# Mutating a nanobody against excinuclease ABC subunit B

The target is excinuclease ABC subunit B from Roseobacteraceae: MKWVIALAPLAVMAACASPQQQCLSNATQDLRINAFLIAQTEANLERGFAIDQQQRVTRRPTFCRTEDNGFRFGCADVRVRNVAVPQAINLETERDTLDQLLATRAQLQRRTDTAVAECRRMFPA

The starting binder is a nanobody, numbered sequentially along its chain: QLQLVESGGGLVQAGGSMRLSCAASRNIRNYEVGWHRQAPGKQRELVAKILIGATIYADSVKGRFTISRDNTKNTVYLQMNSLKVEDTAVYYCAALVVEGQLRYWGQGTQVTVSS

Computed backbone of the complex, before any changes:
Amino acid sequence: MKWVIALAPLAVMAACASPQQQCLSNATQDLRINAFLIAQTEANLERGFAIDQQQRVTRRPTFCRTEDNGFRFGCADVRVRNVAVPQAINLETERDTLDQLLATRAQLQRRTDTAVAECRRMFPA
Amino acid sequence: QLQLVESGGGLVQAGGSMRLSCAASRNIRNYEVGWHRQAPGKQRELVAKILIGATIYADSVKGRFTISRDNTKNTVYLQMNSLKVEDTAVYYCAALVVEGQLRYWGQGTQVTVSS
């Protein structure tokens, strides 16, 4: 019977972004946020209301084990969940938001293209 | 966790001015940050918000209120001029995180405008 444990180096390392990837991430952030906000605003206009995520925290007394293997009442049982909550919106204001976001998109795209090209020049792959 | 702390609220006479501050615990340059208010018996409403490339005001405050951002202090301001009694409300700062559509809220600051 033969067993062979070959190698194993295991450098399971946390993935680190390269200098180029970090530069690209920073350079594209504004455009990605603009795109997200456009999509969110379009969805709100189509629905006629916004949806916020809210955390609901519920506390109730419960029994818990003490360090000496006893029990006591009055410990907090804390539960947290995300709840989607409809939010009223002003449609005229939401339209104005969308119009402004769209009006700046071309400028953000041009700035992003320039910054991306600079990232690749400064930190070649 | 993003923490938002409002300050600057209080009592002011009609026609007066007041500046609210919203200090963030980390850099929020690229987030949507806004002020909302809730008067007694009314729903919370957007007052103003600031994004990269957009500044939005409710019709009721246009020309009187100005939202601004100081990125070196991670702080957003609401300058309120020509205050009216109907501006009386609890004012909340909110910031929207891009992923997950999660909005962080401050605890609110009371603004009371007396005639």

Every structure and outcome below is computed, and none rests on a measurement.

## 1. Positions 49 and 101

How do histidine in place of the binder's Lys49 and valine in place of its Gln101 affect recognition of the target?

Predicted recognition suffers greatly. Originally, Lys49 in CDR2 rests on target Thr97, and Gln101 in CDR3 on target Phe36. The variant cannot be placed reliably on the target, so contacts cannot say which mutation is responsible. The starting design remains the template, meaning the best design so far.

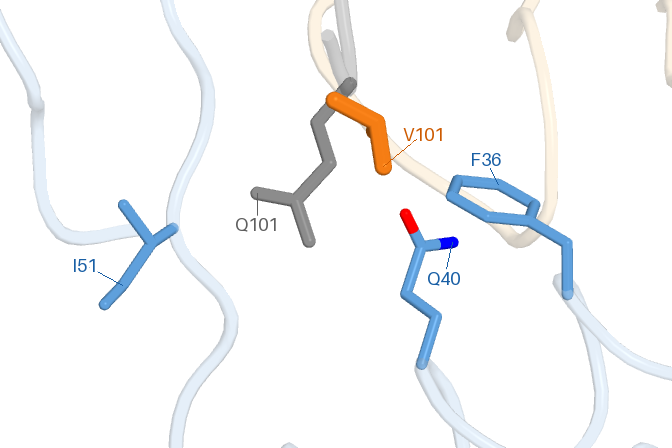
Valine (orange) in place of Gln101 (gray), overlaid on the earlier pose, with target Phe36, Gln40 and Ile51 in blue. Each close-up shows one of several predicted models, with close polar atoms joined by dashes; a bond that most other predictions lack is treated as absent in the text.

## 2. Position 52

Does leucine in place of Ile52 in CDR2 make the binder stick better?

No, predicted binding stays roughly where it was. Leucine keeps the contact with target Asp30 and adds Ile33, while binder Asn30 stops packing against target Gln29. These small changes may cancel, and the template stands.

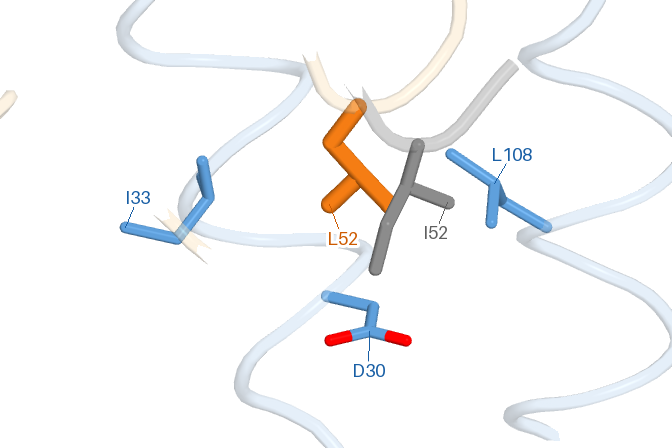
Leucine in place of Ile52, with target Asp30, Ile33 and Leu108.

## 3. Position 53

Does leucine in place of Gly53 in CDR2 give the target a stronger partner than the template?

Yes, a stronger partner is predicted. Glycine only grazes target Gln100 and Thr104, whereas leucine lies against Thr104, Gln107 and Leu108 on that helix. Elsewhere, binder Lys62 gains a salt bridge to target Asp96, and binder Leu51 leaves target Leu37. Covering unused helix surface with a nonpolar side chain probably drives the gain. Leu53 joins the template.

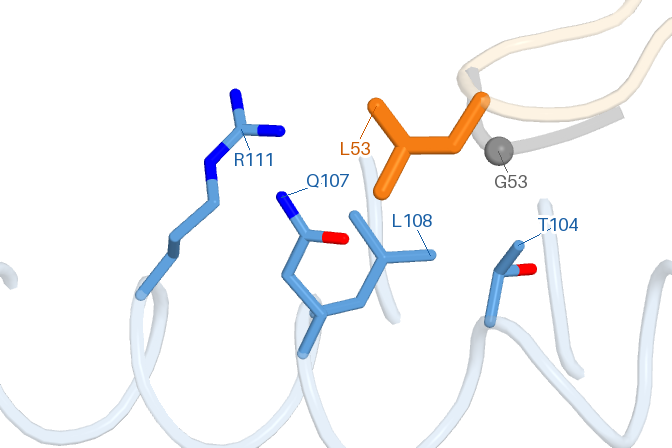
Leucine in place of Gly53, with target Thr104, Gln107, Leu108 and Arg111.

## 4. Position 52

With Leu53 now beside it, where does leucine in place of binder Ile52 stand relative to the template?

The prediction puts them about level. Isoleucine now meets target Asp30 and Ile33, and leucine adds Asn34. Other contacts come and go: binder Leu51 regains target Leu37, for example, but the binder's Lys62 salt bridge disappears. The trade appears even, and the mutation is set aside.

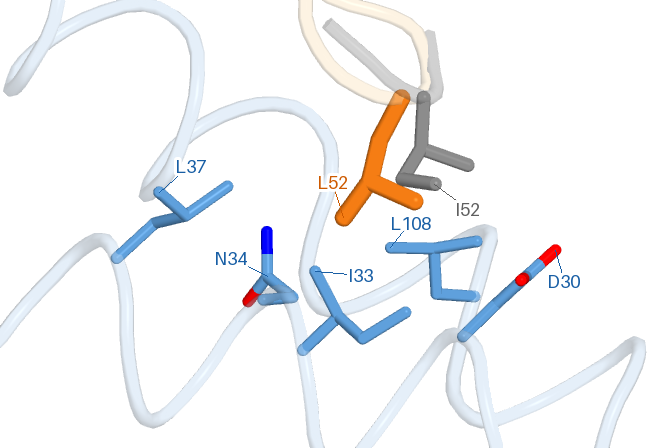
Leucine in place of Ile52, with target Asp30, Ile33, Asn34 and Leu37.

## 5. Position 101

Does binding get worse or better with leucine in place of Gln101 in CDR3?

Better, by prediction. Both residues lean on target Phe36 and form a backbone-to-backbone hydrogen bond with target Gln53, but leucine also reaches target Gln40. A nonpolar side chain plausibly suits the aromatic ring better than an amide does. The template takes on Leu101.

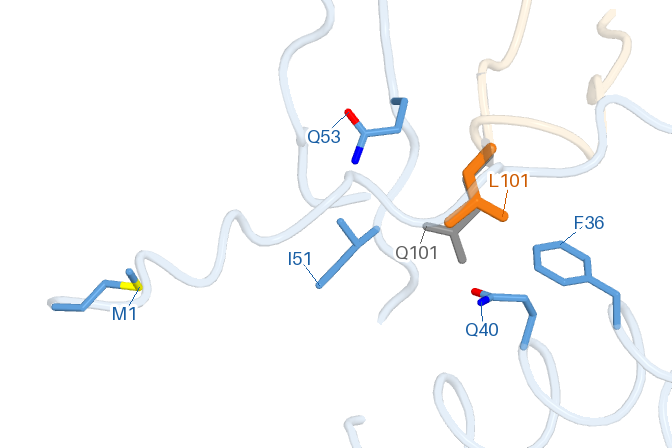
Leucine in place of Gln101, with target Phe36, Gln40, Ile51 and Gln53.

## 6. Position 56

What does valine in place of Ile56 in CDR2 do to recognition?

Modelled recognition looks essentially the same. Isoleucine spans target Thr93, Asp96, Thr97 and Gln100. Valine, one carbon smaller, keeps only Asp96 and Thr97, which suggests that the edges of this patch matter less than its centre. The template keeps Ile56.

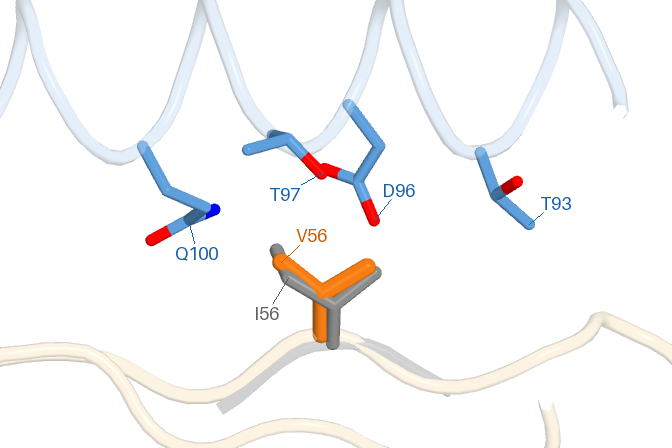
Valine in place of Ile56, with target Thr93, Asp96, Thr97 and Gln100.

## 7. Positions 51 and 53

Do tryptophan in place of Leu51 and tyrosine in place of Leu53, both in CDR2, make the binder stick better?

No, they make predicted binding worse. Tryptophan keeps the contact with the target's Leu101 and adds its Leu37 and Thr97. Tyrosine retains target Leu108 and hydrogen-bonds to Asp30, but gives up Thr104 and Gln107. Binder Asp59 also comes near the like-charged target Asp96. Lost helix packing, crowding or repulsion could each contribute, and neither mutation is tested alone. Both are dropped.

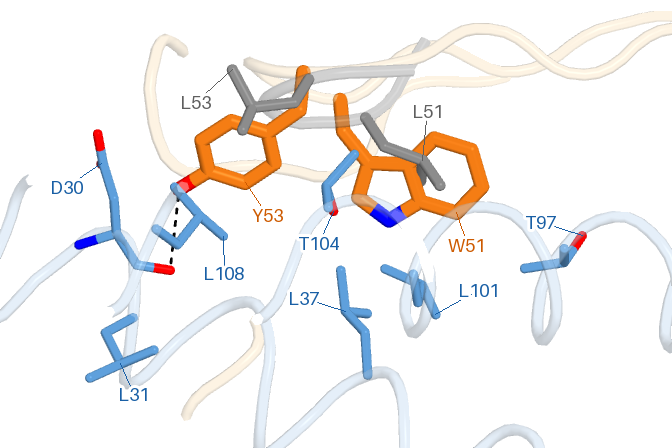
Tryptophan and tyrosine in place of Leu51 and Leu53, with target Asp30, Leu37, Thr97, Leu101 and Leu108.

## 8. Position 30

Does serine in place of Asn30 in CDR1 give the target a stronger partner?

No, the computed result is a roughly equivalent one. Asparagine hydrogen-bonds to target Gln29 and touches Ile33, while serine makes no lasting contact. Those interactions seem to add little, perhaps because water can satisfy the same polar groups. The template is unchanged.

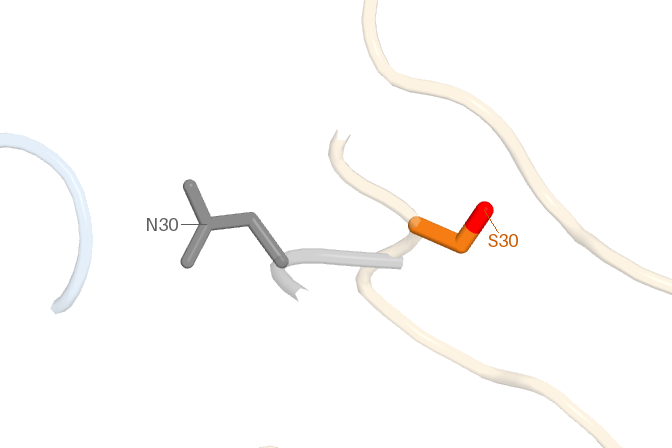
Serine in place of Asn30, with the earlier binder overlaid on the new pose and no target residue near enough to draw.

## 9. Positions 30 and 52

Where does a binder with both serine in place of Asn30 and leucine in place of Ile52 stand relative to the template?

It is predicted to be ahead, although each mutation alone looks neutral in earlier variants. Ser30 loses the hydrogen bond and only brushes target Gln29 and Ile33. Leu52 adds target Asn34 to its predecessor's Asp30 and Ile33 contacts.

Binder Leu51 moves from target Leu101 to Leu37, which binder Val98 now also reaches. Target Gln100 loses its contact with binder Ile56 but gains a hydrogen bond to the backbone of binder Thr55. Possibly the smaller serine lets the loops settle around the new leucine. Both mutations enter the template.

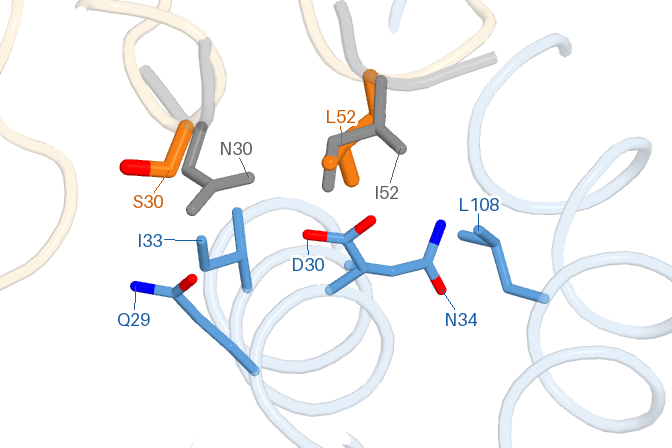
Serine and leucine in place of Asn30 and Ile52, with target Gln29, Asp30, Ile33 and Asn34.

## 10. Position 51

Is binding worse or better with valine in place of Leu51 in CDR2?

It is expected to be better. Both side chains sit against target Leu37, so the contacts do not explain the gain. A compact, beta-branched residue may simply fit the local backbone more easily. Val51 is carried forward.

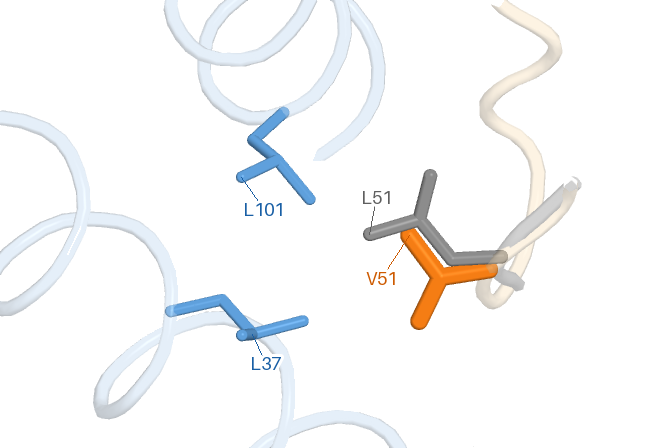
Valine in place of Leu51, with target Leu37 and Leu101.

## 11. Position 101

How does aspartate in place of the binder's Leu101 affect recognition?

Predicted recognition suffers badly. The packing against target Phe36 and Gln40 goes, along with the backbone hydrogen bond to Gln53, and aspartate merely skims Gln53 and Gln54. Binder Arg103 also loses its salt bridge to target Asp52, although binder Lys62 forms one with target Asp96. A carboxylate is costly to bury beside an aromatic ring, which probably loosens this stretch of CDR3. Leucine stays.

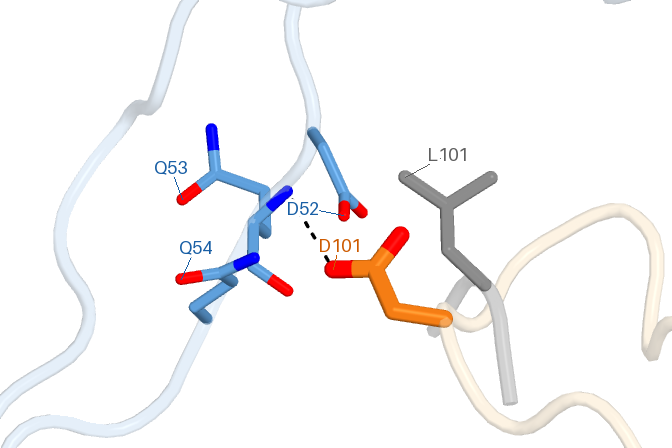
Aspartate in place of binder Leu101, with the earlier binder overlaid on the new pose, near target Asp52, Gln53 and Gln54.

## 12. Position 56

Does phenylalanine in place of Ile56 in CDR2 make the binder stick better?

No, modelled binding is far worse. The ring keeps target Thr93 and Asp96 but loses Thr97, which valine retains in variant 6. Binder Thr55 loses its hydrogen bond to target Gln100, and CDR3 loses contact with target Gln40 and Gln54. The ring seems too bulky to lie snugly against this helix. Ile56 remains.

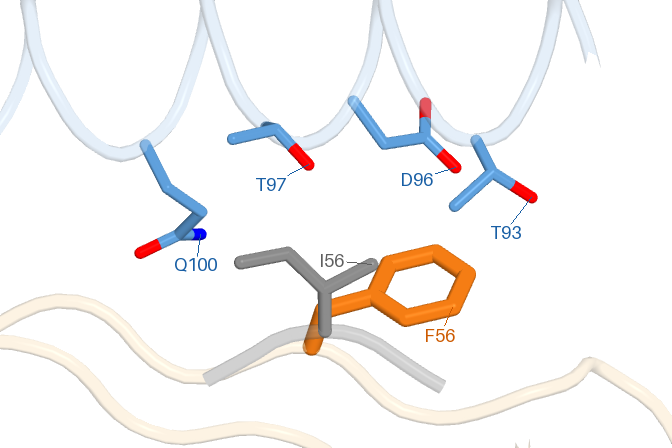
Phenylalanine in place of Ile56, with target Thr93, Asp96, Thr97 and Gln100.

## 13. Positions 101 and 104

Do valine in place of Leu101 and tryptophan in place of Tyr104, both in CDR3, give the target a stronger partner?

No, a much weaker one is predicted. Valine touches target Gln53 but lacks leucine's backbone hydrogen bond and its reach to Phe36 and Gln40. Tryptophan loses tyrosine's contact with target Gln55 and finds no steady replacement. Binder Leu102 and Arg103 also lose packing, so CDR3 appears to peel from the target strand. The two effects cannot be separated, and neither mutation is kept.

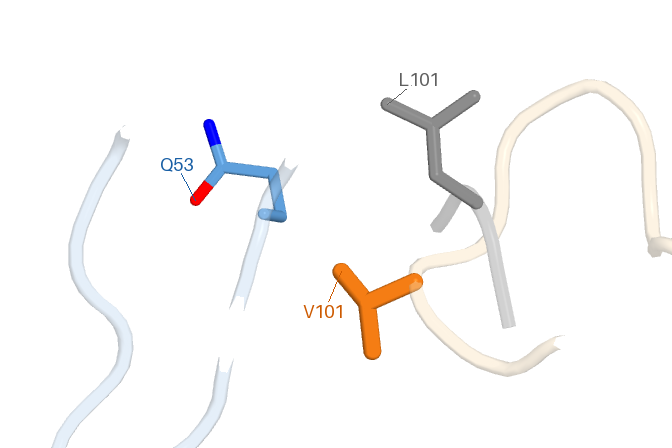
Valine in place of binder Leu101, with the earlier binder overlaid on the new pose, beside target Gln53.

## 14. Positions 56 and 98

Where does the variant with asparagine in place of Ile56 in CDR2 and lysine in place of Val98 in CDR3 stand?

It falls far behind the template in predicted binding. Asparagine still touches target Thr93 and swaps packing for hydrogen bonds at Asp96 and Thr97. Valine covers target Ile33, Phe36 and Leu37, whereas lysine keeps only Leu37. The binder shifts, and its Lys49 lets go of target Thr97. A charge on that nonpolar patch is a plausible cause, but asparagine may share the blame. The template stands.

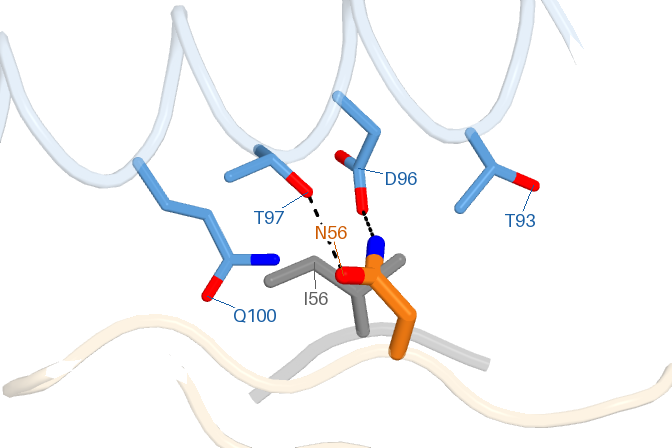
Asparagine in place of Ile56, with target Thr93, Asp96, Thr97 and Gln100.

## 15. Position 102

Does binding get worse or better with glycine in place of Leu102 in CDR3?

Worse, as computed. Leucine lies along target Gln53, Gln54 and Gln55, and glycine holds none of them steadily. Among other rearrangements, binder Arg29 and Thr55 lose hydrogen bonds to the target. Lost packing and a more flexible loop are likely reasons. Leu102 is retained.

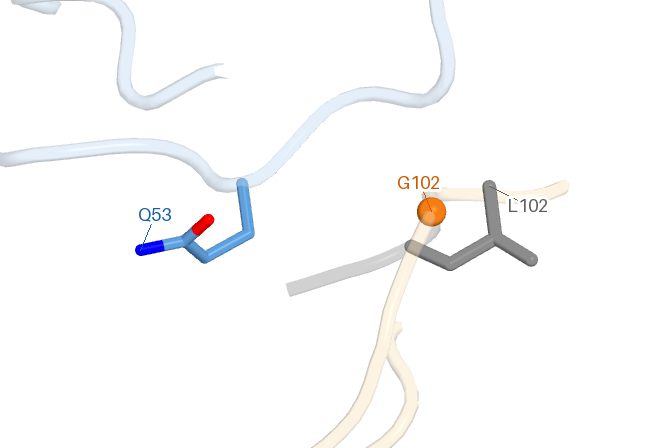
Glycine in place of Leu102, with the earlier binder overlaid on the new pose, beside target Gln53.

## 16. Positions 103 and 104

What do tyrosine in place of Arg103 and glutamine in place of Tyr104, both in CDR3, do to recognition?

Predicted recognition drops sharply. The new tyrosine preserves the packing against target Asp52 and the backbone hydrogen bond with Gln53, but cannot form arginine's salt bridge. Glutamine fails to hold target Gln55. Binder Val51 trades target Leu37 for Leu101, and binder Val98 leaves target Phe36. Losing the charge pair may matter, though both variants that replace Tyr104 fare poorly, so neither mutation can be singled out. Both are discarded.

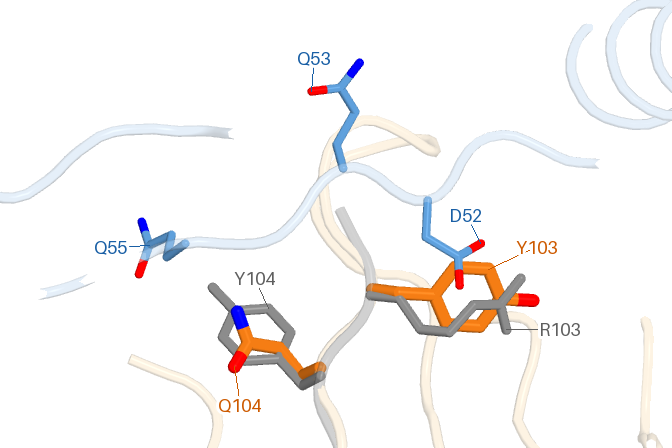
Tyrosine and glutamine in place of Arg103 and Tyr104, with target Asp52, Gln53 and Gln55.

## What this target wants from a binder

The best design is variant 10, which carries Ser30, Val51, Leu52, Leu53 and Leu101. It is predicted to bind far better than the starting design, with a confidently modelled interface.

Its sequence is: QLQLVESGGGLVQAGGSMRLSCAASRNIRSYEVGWHRQAPGKQRELVAKIVLLATIYADSVKGRFTISRDNTKNTVYLQMNSLKVEDTAVYYCAALVVEGLLRYWGQGTQVTVSS

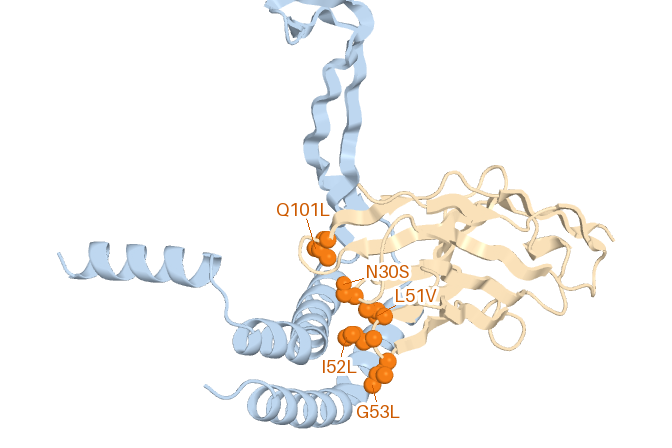
The final complex, with the target pale blue, the binder pale orange and side chains that differ from the start as orange spheres.

Against the target's helices, the predictions favor aliphatic side chains of moderate size. In CDR2, that means leucine at 53 for target Thr104, Gln107 and Leu108, valine at 51 for target Leu37, and isoleucine or valine at 56 for target Asp96 and Thr97. Binder Leu52 shows a benefit only together with Ser30.

In CDR3, they favor Val98 and Leu101 around target Phe36, with the backbone hydrogen-bonded to target Gln53. Along that strand, they favor keeping binder Leu102 and Tyr104 for packing, and the positive Arg103 opposite target Asp52.

They disfavor aspartate at binder position 101, phenylalanine at 56 and glycine at 102. Aromatics at 51 and 53, valine at 101, lysine at 98, asparagine at 56 and replacements at 49, 103 or 104 also look risky, although that evidence comes only from paired mutations.